Biochemist: The target is an Imm1 family immunity protein from Actinokineospora.

Target sequence: MTNPPQSVYSLDSLDGDPAPVLEALRNRAADQARVDSRSGTVWWLDDVSPDHDRCLIVGVRGEVGVLVWDDEDTGSCIPEHGLNTTDVDYFTVTGDHYPQQPGREVPVDQVIEAAREFVATRRRPSNIRWISDTRPRG

Starting nanobody sequence: EVQLVESGGGLVQAGESLRLSCAASGSLSGIVGMGWYRQPPGKQREGVAAITSDDHASYAESVKGRFAISKANAKNTVYLQMNSLRPEDTAVYYCKVMIVFRRYWGQGTQVTVSS

Structure prediction before any mutation:
């Protein structure tokens, strides 16, 4: 039985193995290298337990992608020097639309490494510098 | 918007059981998890149990083996089965629904366990 495409990965279900997430990210990046990169694909990596509620949002749009860190205790964070200056259209693998506010895009290799680190360690990725984001979510 | 309605609380004797329900309504696409939290008298709110959208359940150490979280996706409802209740379980119990980017809290249901 093959797994259906997923928009949300639970770190508990991954159990420290980033391979399913990395495969999804890399396959989407490879597909987009052949076509127009006007929109991206987004996923959630969730780490939810009674003690914490945090999420790394990851996305891929050609040679860039998104990173957002949400943590119940410390709030929402984005990359210090995110590349996009306007909203950019991102969609889940099932077609749901989640536009990404300015300041969220980084080079795609940084997205892949951040996802690997978070799944393996359950800690906020250290490969980028984070700043607080107090903007309302839409 | 999302609205949450908890039910099933009440006054019980130590050793008895209760089952809490939390029905969610509104714009529910993208649920990543649901959970139960409690606020004992005079204390901060603390986590009790959580269940992810792919059915991974987790519990606070103080309730493991006594409490069970479950969900009914067709009804958008999360349950907390509380067995072998103790006076220290006395608290207002809140449900929480976790949707991408947003968390929603219910208004709470009182559970009182007398000795």

Structural biologist: None of these binders has been made or assayed; structures and outcomes alike are computed.

Biochemist: The first trial is R103N. The binder's Arg103, in CDR3 and numbered sequentially along the chain, forms a salt bridge with target Asp53. Should I prioritize this swap?

Structural biologist: No, predicted binding falls sharply. The nanobody cannot be placed reliably on the target, perhaps because the short, neutral asparagine cannot replace that charge pair.

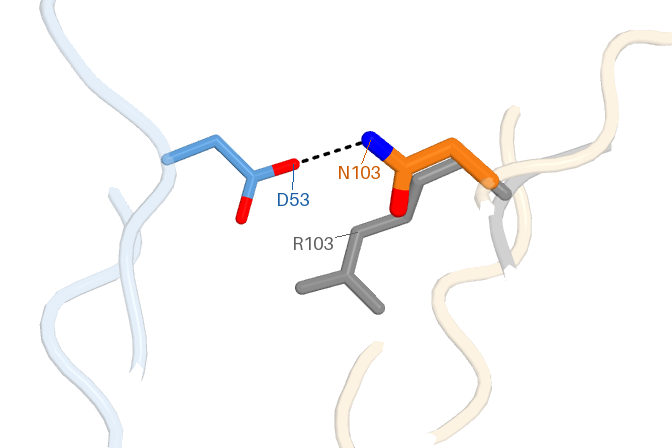
R103N beside target Asp53, with the old side chain gray, the new one orange and target residues blue. Dashes in these pictures mark polar contacts in a single prediction; the text goes by what most predictions agree on, which may be fewer bonds.

Biochemist: In CDR2, Thr52 rests against target Ser10. Does T52V bind less or more avidly than the starting design?

Structural biologist: About equally, by prediction. Valine only grazes target Ser10 and Val48, and the threonine hydroxyl seems dispensable in this setting.

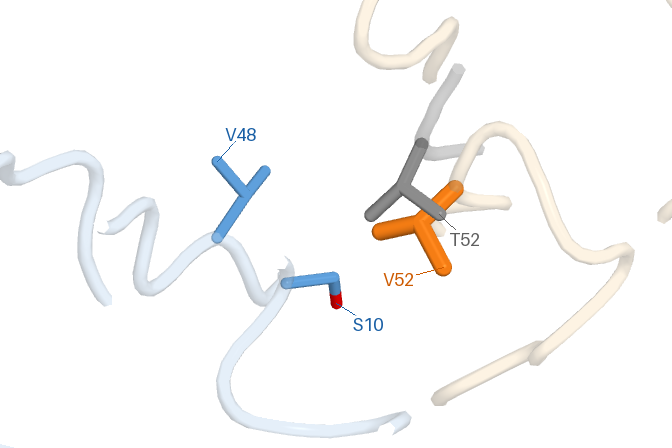
T52V with target Ser10 and Val48.

Biochemist: Val32, in CDR1, contacts target Val8 and Asp46. Can I order V32L without worrying about losing binding?

Structural biologist: Yes, binding is expected to hold steady. Leucine also reaches target Trp44 and Cys55, and binder Arg103 pairs with target Asp70, but these additions bring no clear benefit. Valine stays.

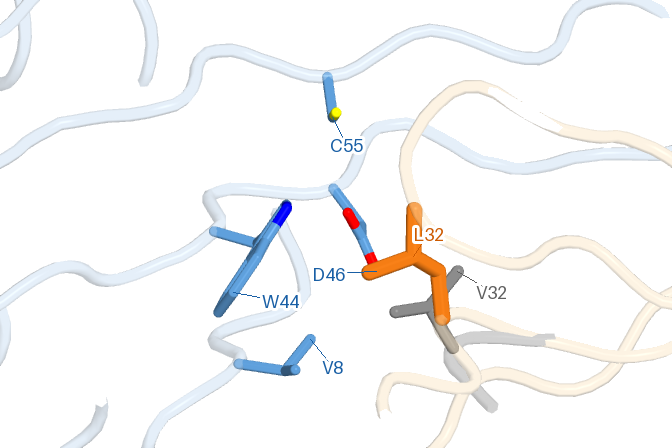
V32L with target Val8, Trp44, Asp46 and Cys55.

Biochemist: Ser58, in CDR2, just brushes target Val48, Ser49 and Pro50. Would S58K be a step backward?

Structural biologist: No, a predicted step forward, and it is kept. Lysine lies against target Ser49 and forms salt bridges with Asp12 and Asp47. Reaching these acids probably outweighs repulsion from the target's nearby Arg122.

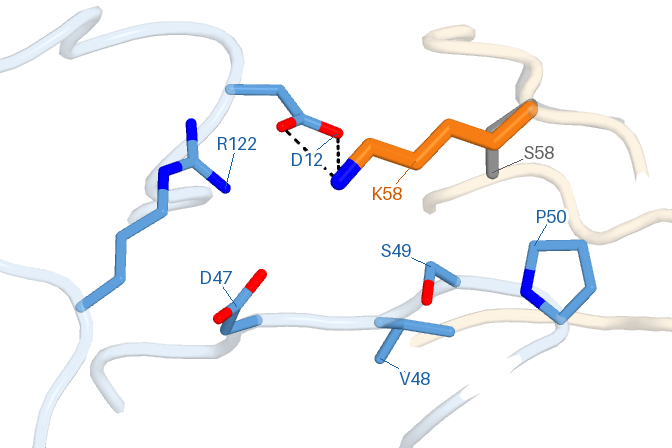
S58K with target Asp12, Asp47, Ser49 and Arg122.

Biochemist: Arg102, in CDR3, hydrogen-bonds to the backbone of target Gly138. Is R102Q harmful or helpful?

Structural biologist: Neither; it is modelled as level with the best design so far, so arginine stays. Glutamine only skims target Arg137 and Gly138, while binder Arg103 rearranges its contacts. The lost hydrogen bond appears to matter little.

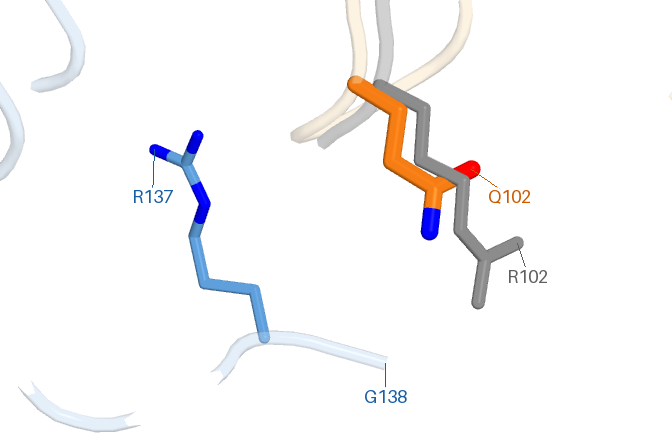
R102Q with target Arg137 and Gly138.

Biochemist: Met98, in CDR3, sits against target Val48 and Asp53. Should M98K be a priority to make?

Structural biologist: Yes, predicted binding rises, and the swap carries forward. Lysine forms salt bridges with target Asp46 and Asp53, though binder Val32 loses touch with that Asp46. A positive tip likely suits this acidic patch better than neutral methionine.

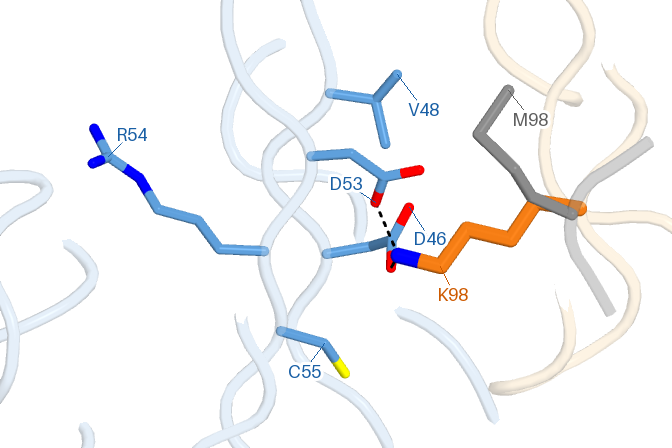
M98K with target Asp46, Val48 and Asp53.

Biochemist: Binder Lys58 pairs with target Asp12 and contacts Val48 through Pro50; Phe101, in CDR3, leans on target Tyr98 and Arg137. Does K58N+F101W bind less or more avidly than the best design so far?

Structural biologist: About equally in the predictions, so neither swap is kept. Asparagine hydrogen-bonds to target Asp12 and touches Pro50, while tryptophan meets target Trp44, Ile57 and Arg137. Each may be tolerated, or their effects may cancel.

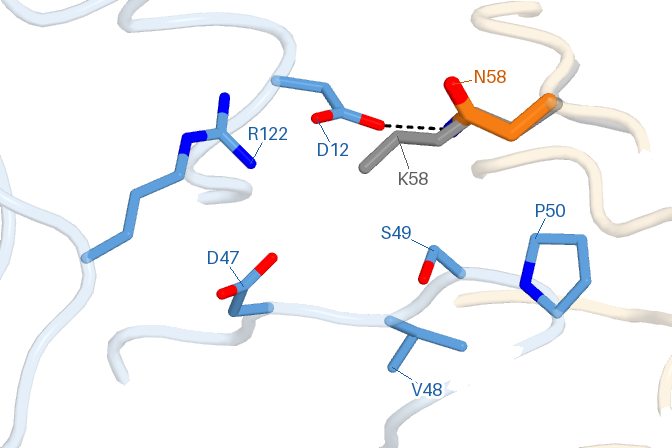
K58N with target Asp12, Val48, Ser49 and Pro50.

Biochemist: Binder Lys98 bridges target Asp46 and Asp53. Can I order K98N without risking binding?

Structural biologist: No, binding is expected to drop. Asparagine offers a hydrogen bond to target Asp53 in place of the salt bridges. With methionine also trailing lysine, charge looks like the useful feature.

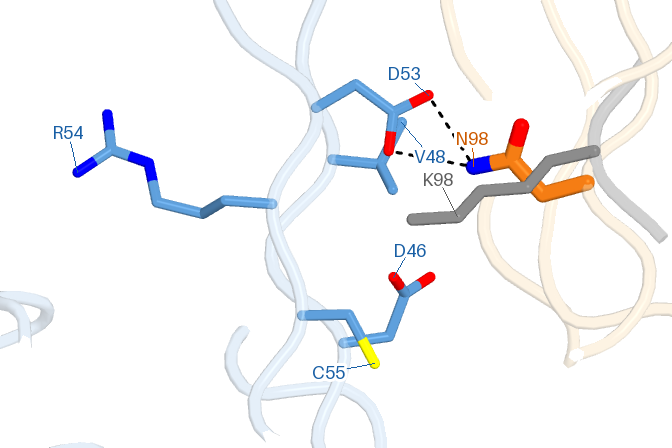
K98N with target Asp46 and Asp53.

Biochemist: Binder Arg103 now forms salt bridges with target Asp53, Asp70 and Glu72, and hydrogen-bonds to the Asp53 backbone. Would R103H be a step backward?

Structural biologist: Yes, predicted binding worsens greatly. Histidine hardly reaches target Asp53. It is shorter and mostly uncharged, so it probably cannot engage this acidic cluster as arginine does.

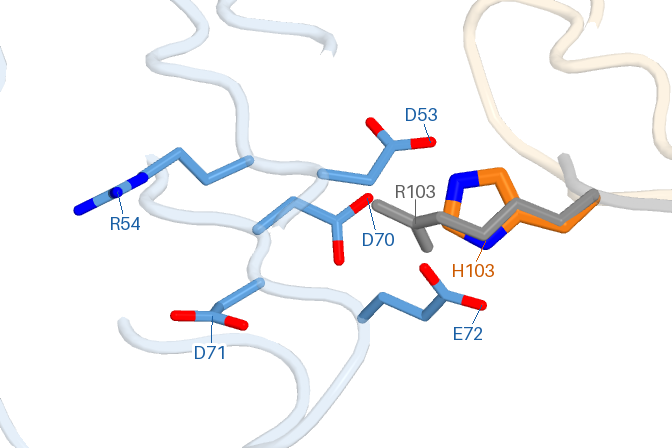
R103H with target Asp53, Asp70 and Glu72.

Biochemist: F101I+R103G replaces both the ring against target Tyr98 and Arg137 and the arginine among those acids. Is it harmful or helpful?

Structural biologist: Very harmful, by prediction, with no trustworthy placement of the binder. Losing arginine is the likely cause, given the other swaps there, but this trial cannot separate out isoleucine's effect.

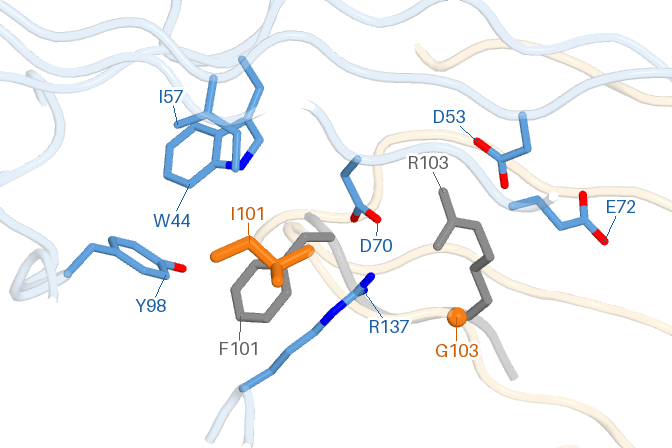
F101I+R103G with target Asp53, Asp70, Glu72, Tyr98 and Arg137.

Biochemist: Asp54, in CDR2, hydrogen-bonds to target Ser13. Should I prioritize D54W?

Structural biologist: Yes, computed binding rises, and tryptophan is kept. It spreads over target Pro4, Val8, Ser10 and Ser13. Binder Ile31, Val32 and Ser53 also gain contacts near the target's N-terminus, while binder Ala50 leaves target Ser49. A broad ring plausibly covers this uncharged surface better than a small acid.

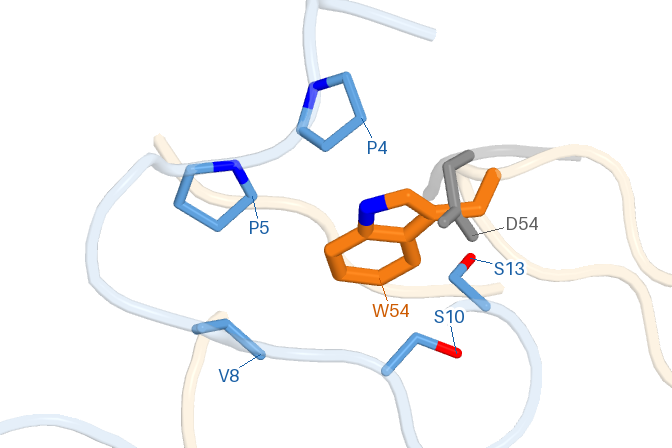
D54W with target Pro4, Val8, Ser10 and Ser13.

Biochemist: His56, in CDR2, touches target Asp12 and hydrogen-bonds to Ser13. Does the H56T variant bind less or more avidly?

Structural biologist: Its predicted binding is about the same, so histidine stays. Threonine retains only the contact with target Asp12, suggesting that the hydrogen bond contributes little.

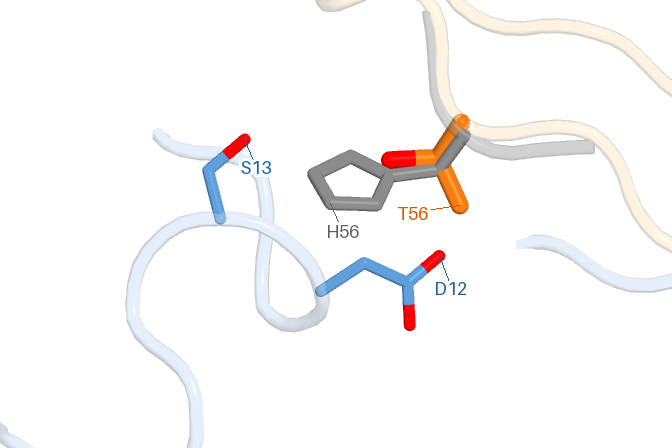
H56T with target Asp12 and Ser13.

Biochemist: Gly33, in CDR1, has no consistent target contact, and binder Phe101 now rests on target Trp44 and Tyr98. Can I order G33W+F101P without fear of losing binding?

Structural biologist: Yes, binding is expected to improve, and both swaps carry forward. Tryptophan hydrogen-bonds to target Asp46 and lies against Val48 and Asp53. Proline retains target Tyr98, and binder Val32 and Val100 gain target Asp46 and Val8, respectively, though both introduced lysines lose some packing. Tryptophan may fill unused space and proline may stiffen the loop, but neither can be credited alone.

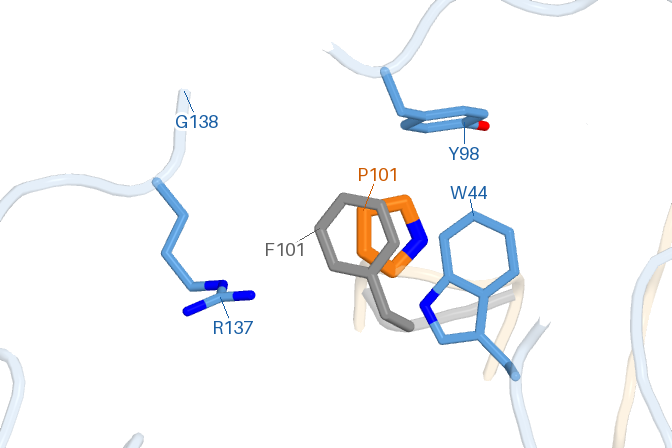
F101P with target Trp44 and Tyr98.

Biochemist: Binder Thr52 now only grazes target Asp12 and Val48. Would T52V be a step backward in this design?

Structural biologist: Yes, predicted binding is far worse, although this swap is neutral in the starting design. Valine grazes the same residues, so its own contacts don't explain the drop. Elsewhere, binder Ile31 loses target Met1, and binder Val32 and Trp33 lose their hold on target Asp46, hinting at a shift in CDR1.

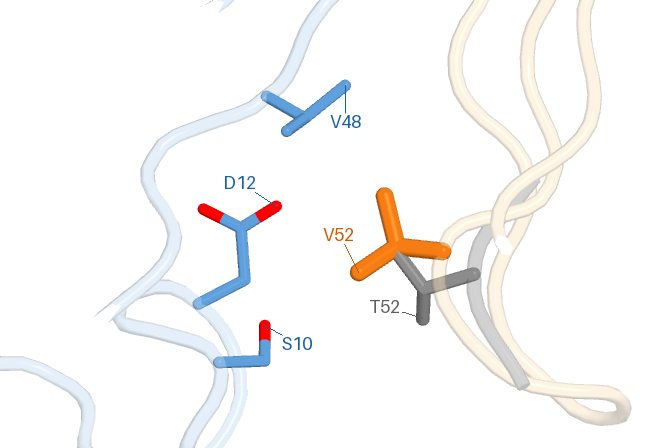
T52V with target Ser10, Asp12 and Val48.

Biochemist: Ser29, in CDR1, lightly brushes target Thr2. Is S29R harmful or helpful to the complex?

Structural biologist: Neither; it is predicted to be roughly neutral and is not kept. Arginine forms a salt bridge with target Asp96, perhaps offset by the cost of shedding water and fixing a flexible side chain.

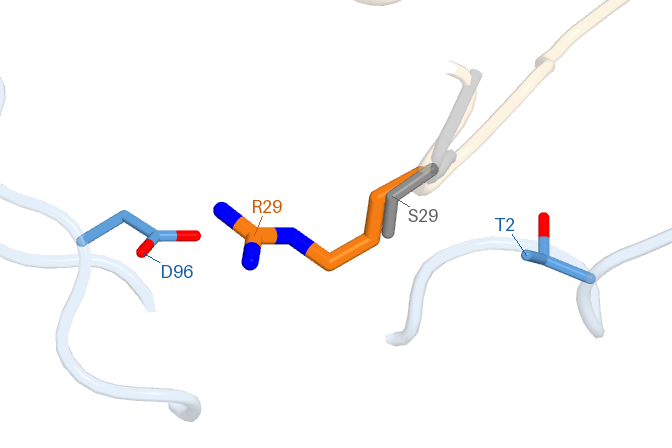
S29R with target Thr2 and Asp96.

Biochemist: Which design is best overall?

Structural biologist: The one carrying G33W+D54W+S58K+M98K+F101P. It is predicted to bind far better than the start, with a confidently modelled interface.

Its sequence: EVQLVESGGGLVQAGESLRLSCAASGSLSGIVWMGWYRQPPGKQREGVAAITSWDHAKYAESVKGRFAISKANAKNTVYLQMNSLRPEDTAVYYCKVKIVPRRYWGQGTQVTVSS

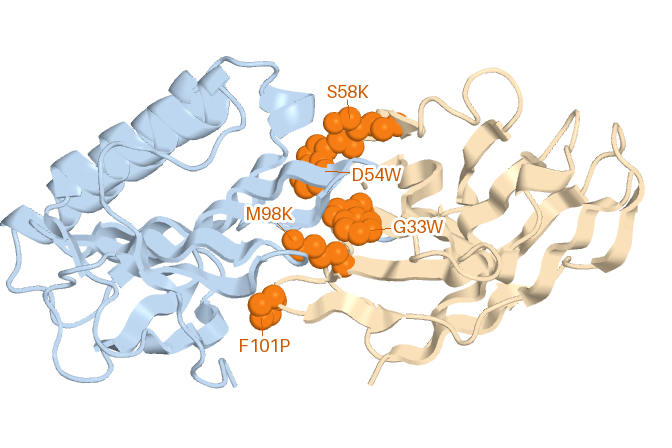
The whole final complex, with the target pale blue, the binder pale orange and side chains that differ from the start as orange spheres.

Biochemist: What does this target want from a binder?

Structural biologist: The predictions favor long, positive CDR3 side chains, Lys96, Lys98 and Arg103, facing the target's acidic Asp46, Asp53, Asp70 and Glu72. In CDR2 they favor a polar side chain that reaches target Asp12, as Lys58 does, and the broad ring of Trp54 over target Pro4 and Val8. Binder Trp33 and Pro101 are favored as a pair, alongside the hydrophobic Val32 and Val100 against target Val8.

They argue against short, neutral replacements at binder position 98 and especially 103, and against valine at 52 once the other swaps are in place. Extra contacts at binder positions 29 and 32 bring no predicted gain, and a swap tolerated in one design needs checking again in the next.